The target is a Mug135-like C-terminal domain-containing protein from the fungus Armillaria, and the sequence used here may be just one domain of it. The site is a largely helical surface, where leucines, isoleucines and a methionine lie among polar and charged side chains, with a few loop residues at one end.

Target sequence: MSTGYDQGDKMPAWAAAMERRLTRQLVEITEDLKDHAASIKGLLTSIDGQLNEPLNGMTNRLIKIEINTARTINFSCGDGTCRPYELVPSSDGKYLHNLPELRTAQDLRNLNDVQLNRYLNGYGLEYGHDTARNEKLALLCGYIGGSLE

The starting design is a 94-residue minibinder: SEIEELMDDFEEIFMRMRRNAKLLNKKKRLELFKELEHSWNIFKKVLEFLGLSENPRAQKLARMYNLIKELYTKDLSPEEEDEIREKIQEVANE

Predicted complex (target, then binder):
């Protein structure tokens, strides 16, 4: 029963039965793969809900607490000459780089206009072109919990 | 207190990470640990601000954190991983 069987319109019964069997097996394998993929997706979603989501939520809470705690300490420091101000991170939890540290009220007063604007921008504090330097300093000082007077 | 809630949250996250480490390849372990490390460093800063760096529960959590760091960042044999998971549980039970 070689390759000599009829090439016409009809397939032998054994070949048709084999084709149906192979097709059924392929469908079953495909359905098993789909079920496996769905199970893996469910597992990855559960891991994300167990680990990544709670961790991200905790990080956001901690950033807010760090900022508020530092500002609260600084409120009690007066001009910072007896106890230097704690550095205050921005809302994303990062510290501003390539700027003088703000440890005393004099450190704020010593900022040049470029540095002052960079601090205000880094902290997300809004100001206009007509905002006076003393108003900018008050915004910055208010954010970190310091005292200029 | 908010600090006690944070300690509860860290302990729960450490235990979840202990349980789920086997389900994560090396790349995912490192990614997740970097997020934990960021949160933990902020928490240490908050503890310093509040004068709580020597708090016994905080020190216990620090030991659990270091074990989680080993589990998630080191190239370990299956036996070494089992030993670290057991030690995390022992510290948690103190």
């Amino acid at each position: 029963m070689s390759t000599g069987y009829d090439q016409g319109d009809k397939m032998p019964a054994w070949a048709a039965a084999m084709e149906r069997r192979l097709t059924r097996q392929l469908v079953e394998i495909t359905e098993d793969l789909k079920d496996h993929a769905a199970s893996i997706k469910g597992l990855l979603t559960s891991i994300d809900g167990q680990l990544n989501e709670p961790l991200n939520g905790m990080t956001n809470r901690l950033i807010k607490i760090e900022i508020n705690t530092a500002r609260t300490i600084n409120f009690s420091c007066g001009d910072g000459t007896c106890r230097p101000y704690e550095l205050v991170p921005s809302s994303d939890g990062k510290y501003l780089h390539n700027l003088p540290e703000l440890r005393t009220a004099q450190d704020l007063r010593n900022l040049n206009d470029v540095q002052l604007n960079r601090y205000l921008n880094g902290y997300g504090l809004e100001y206009g072109h007509d905002t006076a330097r003393n108003e900018k300093l008050a915004l910055l000082c208010g954010y970190i919990g310091g005292s200029l007077e | 207190s908010e600090i006690e809630e944070l300690m509860d949250d860290f302990e729960e996250i450490f235990m979840r990470m202990r349980r789920n480490a086997k389900l994560l390849n090396k790349k995912k372990r490192l990614e997740l640990f970097k997020e934990l490390e960021h949160s933990w460093n902020i928490f240490k800063k908050v503890l310093e601000f509040l004068g709580l760096s020597e708090n016994p529960r905080a020190q216990k959590l620090a030991r659990m954190y270091n074990l989680i760091k080993e589990l998630y960042t080191k190239d370990l044999s299956p036996e070494e991983e089992d030993e670290i998971r057991e030690k995390i549980q022992e510290v948690a039970n103190e």

All the structures here are computer models, and every effect on binding is an estimate that no experiment has checked.

At the start, the binder's first two helices cover the target's nonpolar I47, L51, L55, M58, L62 and I65. Each mutant is made from and compared with the parent sequence, meaning the best design so far. Edits always refer to binder residues.

The first mutant is D9W+M17Q+H38K+F43V. In the parent sequence, D9 forms a salt bridge with target R61, F43 rests against target L62, and M17 and H38 only graze target L51 and T59. The combination is predicted to impair binding severely, and the model finds no reliable placement for the binder. Losing a charge pair and shrinking a nonpolar side chain are both plausible causes, but the edits cannot be judged separately.

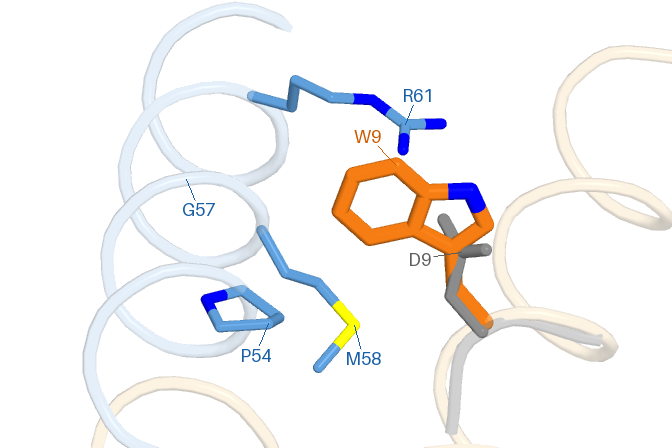
D9W laid onto the parent's pose near target P54, M58 and R61, with the old side chain gray, the new one orange and target residues blue. These views use one predicted model apiece and draw its polar contacts as dashes; the text follows the consensus of the predictions, so the two can differ.

I42R+F49R puts two arginines on helix 2, where I42 touches target L62 and F49 lies against target T69, I73 and E86. Predicted binding improves greatly, and this becomes the parent sequence. R42 still meets L62, while adding contact with target I63, a salt bridge to target E66 and a hydrogen bond to the backbone of target G93. R49 pairs with E86 and hydrogen bonds to the backbone of target L87. Arginine probably suits this acidic end of the site, though either edit could account for the gain.

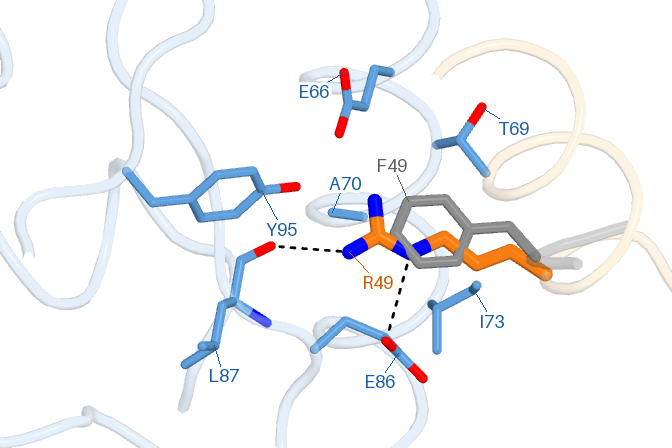
F49R beside target E66, T69, I73, E86 and L87.

V46W enlarges a helix 2 valine that sits against target E66. This is predicted to impair binding. The tryptophan contacts target I65 instead, and binder R49 loses its hydrogen bond to target L87, suggesting that the large ring disturbs the fit nearby.

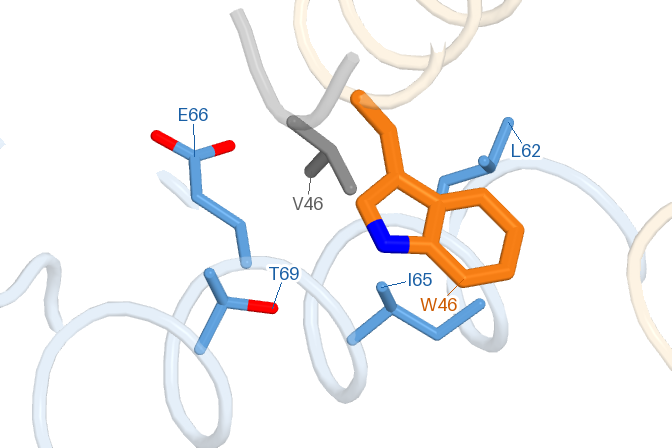
V46W with target L62, I65, E66 and T69.

On helix 1, L6I alters a leucine touching target L62 and I65. The swap is predicted to improve binding and is carried forward. Isoleucine touches the same residues, so the contacts offer no explanation, although its different branching may fit this nonpolar patch better.

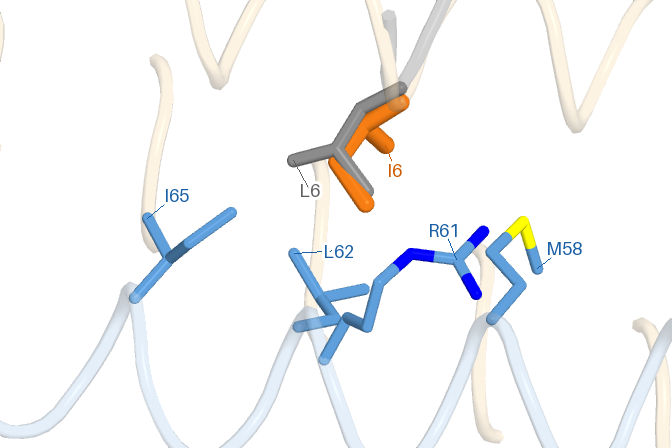
L6I among target M58, R61, L62 and I65.

R49G removes a side chain that, in the current parent, forms salt bridges with target E66 and E86, hydrogen bonds to target L87 and Y95, and lies on target T69 and I73. Predicted binding is essentially unchanged, and the parent is kept. Glycine merely brushes T69 and I73. The arginine's network apparently brings little net benefit, perhaps because exposed polar groups are nearly as content in water. This hints that R42 drove the earlier gain.

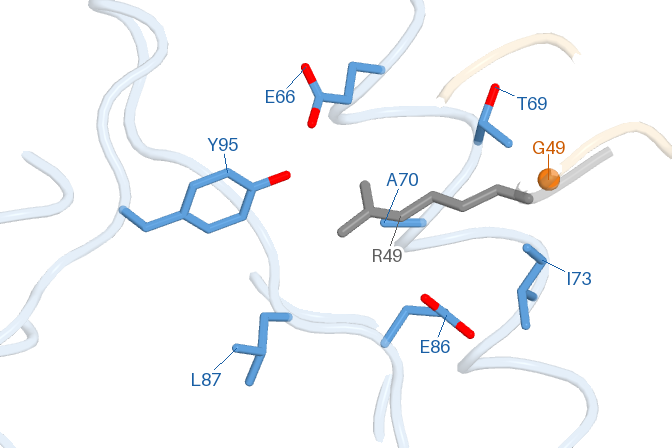
R49G with target E66, T69, I73, E86 and Y95.

E2R+N20S edits both ends of helix 1, where E2 touches target I65 and N20 hydrogen bonds to target Q50. Together they are predicted to impair binding sharply. R2 has no lasting contact, and S20 only skims target I47 and L51. Serine may be too short to reach Q50, and the charge reversal could also contribute.

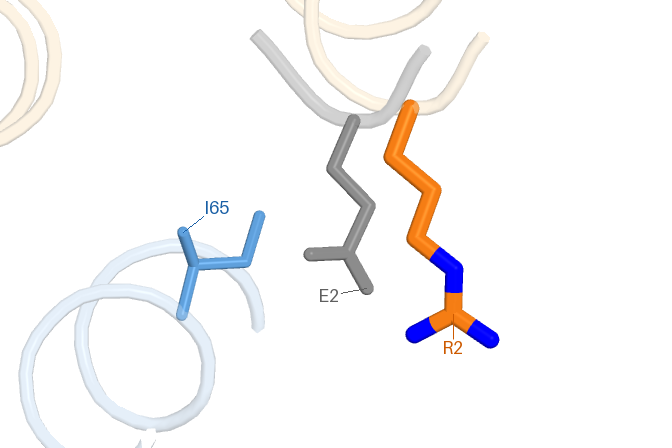
E2R near target I65.

E2Q+L32I makes two conservative changes, to the glutamate on target I65 and a helix 2 leucine on target L51. The pair is predicted to impair binding. Both new residues keep the same partners, leaving the cause unclear.

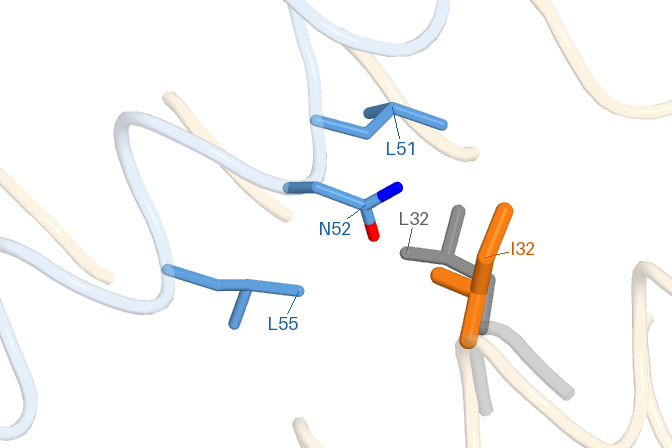
L32I beside target L51, N52 and L55.

In R16K+L36I, the original arginine hydrogen bonds to the backbone of target Q50, and the leucine presses against target L55. The prediction is that binding suffers. K16 touches target L51 but lacks the hydrogen bond, while I36 hardly reaches L55. Keeping the charge or the hydrophobicity seems insufficient when the side chain's shape changes.

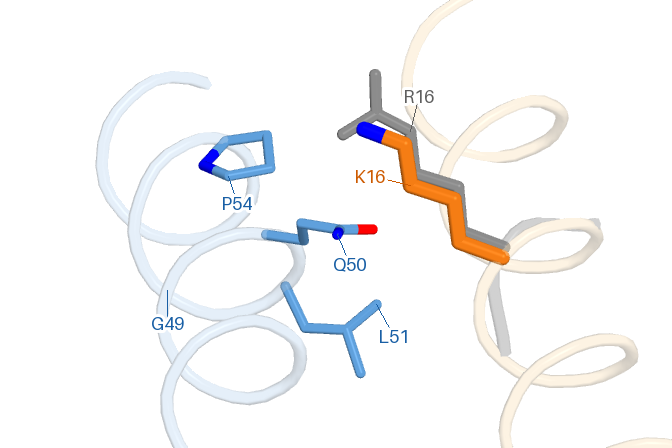
R16K next to target G49, Q50, L51 and P54.

R85I changes a helix 4 residue that has no regular contact with the target. It is predicted to impair binding. I85 makes no such contact either. Elsewhere, binder E5 and K28 gain salt bridges and binder R49 loses its packing against target E86, but these shifts do not clearly explain the result.

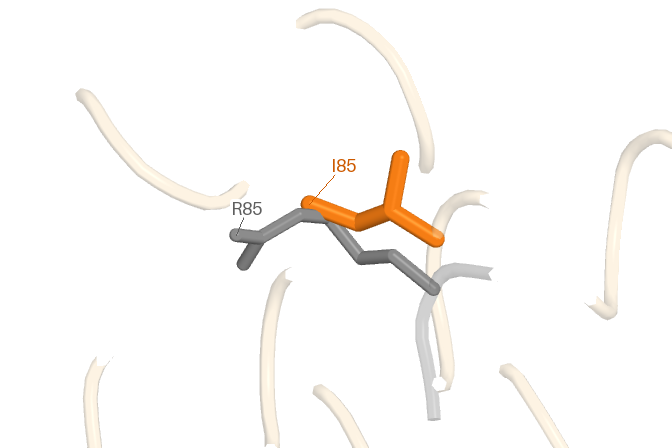
R85I, with no target residue close enough to draw.

K26M+E35K+E48K+R49F lies entirely in helix 2. K26 and E48 make no consistent target contact, E35 grazes target L55, and R49 holds its polar network around target E66 and E86. This set is predicted to improve binding, and all four edits enter the parent sequence. K35 lies along L55 and hydrogen bonds to target N52 and N56, while the restored F49 covers target T69, A70, I73 and E86. M26 and K48 stay clear of the target. Lysine's long carbon chain and polar tip look well matched to their surroundings, but no single edit can be credited.

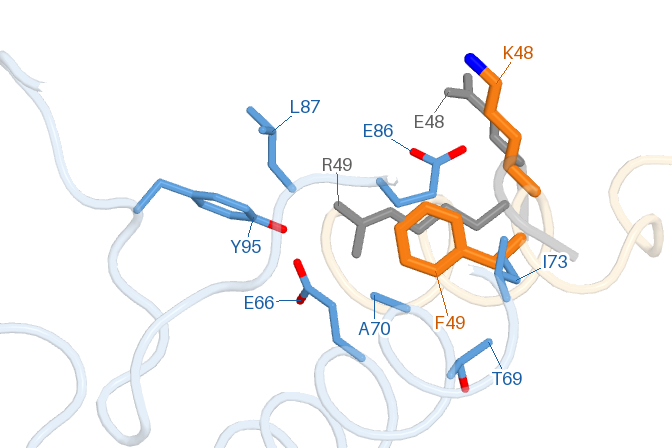
R49F and E48K, with target T69, A70, I73 and E86 among the residues drawn.

K45I replaces a lysine that forms a salt bridge with target E66 and a hydrogen bond with target Y95. The edit is predicted to impair binding. Isoleucine still touches E66 but can make neither polar interaction, which probably accounts for the loss.

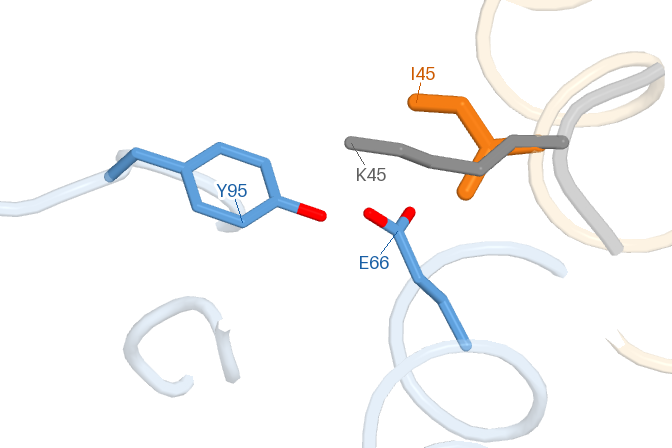
K45I beside target E66 and Y95.

E2Q+M17D+L24V+F43Q changes residues resting on target I65, L51, I47 and L62, respectively. Predicted binding falls steeply, and no trustworthy complex emerges. Putting aspartate and glutamine against leucines is a likely cause, although the other edits may share the blame.

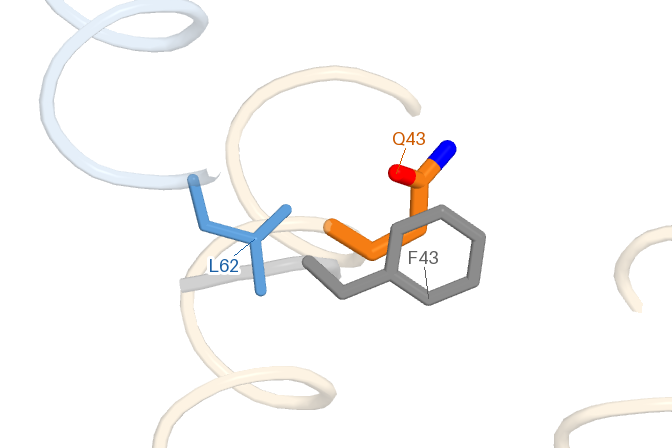
F43Q laid onto the parent's pose, next to target L62.

F10Y+R16Q alters the phenylalanine on target M58 and L62, along with the arginine that touches target Q50 and L51 and bonds to the Q50 backbone. This mutant is predicted to impair binding heavily. Y10 retains only M58, Q16 retains only L51, and binder I6 loses target R61 and I65. The tyrosine hydroxyl may be unwelcome in a nonpolar spot, and glutamine, like lysine before it, fails to make the backbone bond.

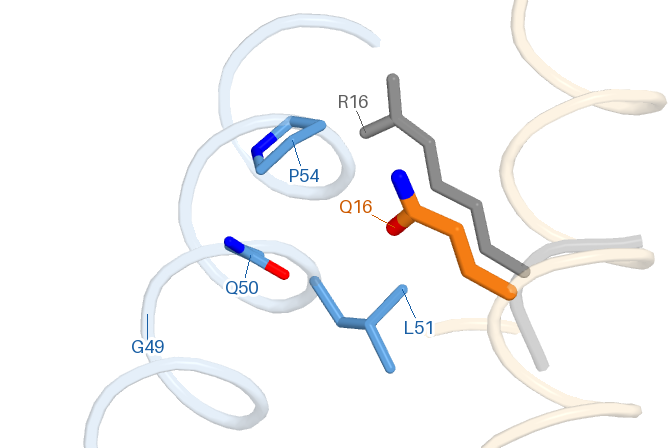
R16Q near target G49, Q50, L51 and P54.

F33D puts a charge in place of a helix 2 ring that has no stable target contact. The predicted effect on binding is negligible, so the parent stays. Aspartate does not engage the target either, which may be why so drastic a change is tolerated.

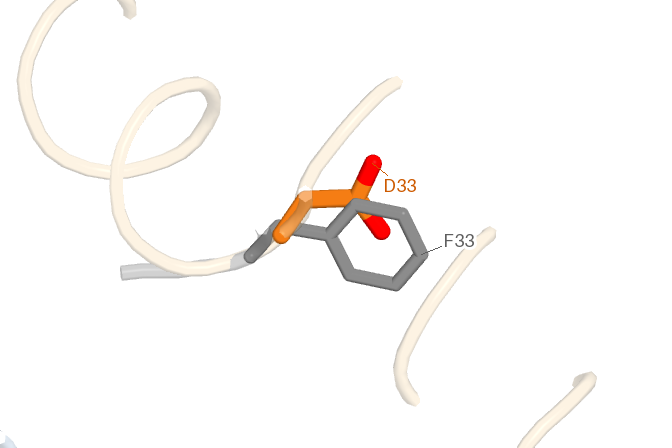
F33D, with no target residue within drawing range.

M17Y+V46R enlarges the methionine on target L51 and the valine on target I65 and E66. These edits are predicted to impair binding. Y17 keeps L51, and R46 touches I65 and hydrogen bonds to target T69, but binder I6 loses target L62 and I65. As with tryptophan, extra bulk at position 46 may unsettle neighboring contacts, though the tyrosine could also be responsible.

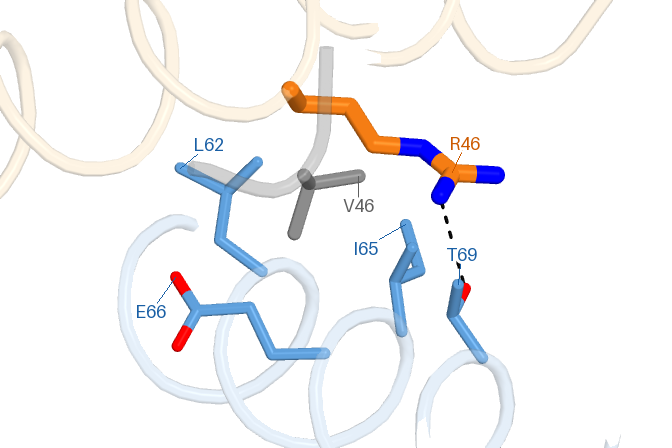
V46R with target L62, I65, E66 and T69.

F10Q changes only the helix 1 ring that covers target M58 and L62. It is predicted to impair binding drastically, and the binder can no longer be placed with confidence. Glutamine is smaller and polar, so it presumably cannot replace the ring's hydrophobic packing. This also fits the result for the mutant carrying tyrosine here.

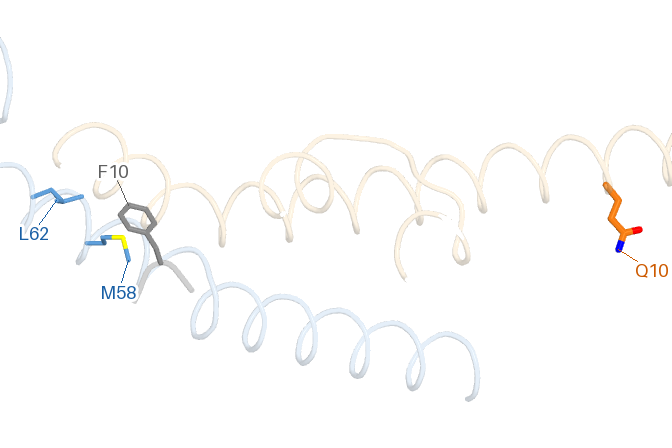
F10Q laid onto the parent's pose, beside target M58 and L62.

The best design overall is the parent produced by K26M+E35K+E48K+R49F. With position 49 back at phenylalanine, it differs from the start by L6I+K26M+E35K+I42R+E48K. It is predicted to bind far better than the starting design, and its interface is modeled with confidence.

Final sequence: SEIEEIMDDFEEIFMRMRRNAKLLNMKKRLELFKKLEHSWNRFKKVLKFLGLSENPRAQKLARMYNLIKELYTKDLSPEEEDEIREKIQEVANE

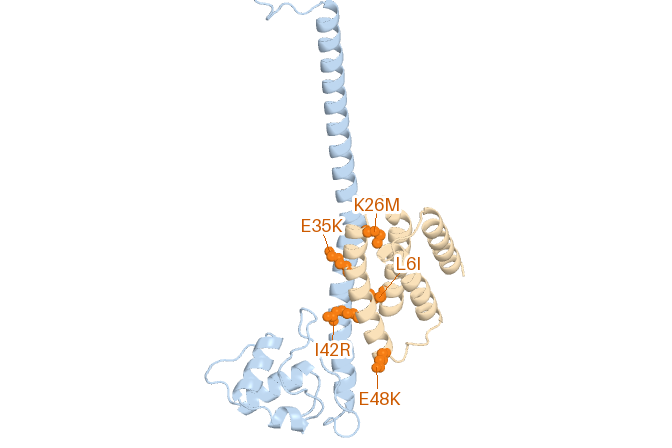
The final complex, with the target pale blue, the binder pale orange and side chains that differ from the start shown as orange spheres.

For this target, the predictions favor a closely fitted nonpolar center. Binder F10 on target M58 and L62 has the clearest support, and isoleucine is preferred to leucine at binder position 6. Binder M17, L24, L32, L36 and F43 extend the cover over target I47, L51, L55 and L62, although they were only tested in combinations. Binder position 46 appears to need something compact, such as valine.

Around that center, the models favor long, positively charged side chains: binder R42 and K45 toward target E66 and the nearby loop, K35 toward target N52 and N56, and R16 toward the target Q50 backbone. Among these, only K45 was tested alone. Binder D9 and N20, which pair with target R61 and Q50, also seem worth keeping, while binder positions 33 and 49 look more forgiving. The predictions argue against polar groups on the nonpolar center, bulk at position 46, and assuming that a conservative or distant edit is harmless.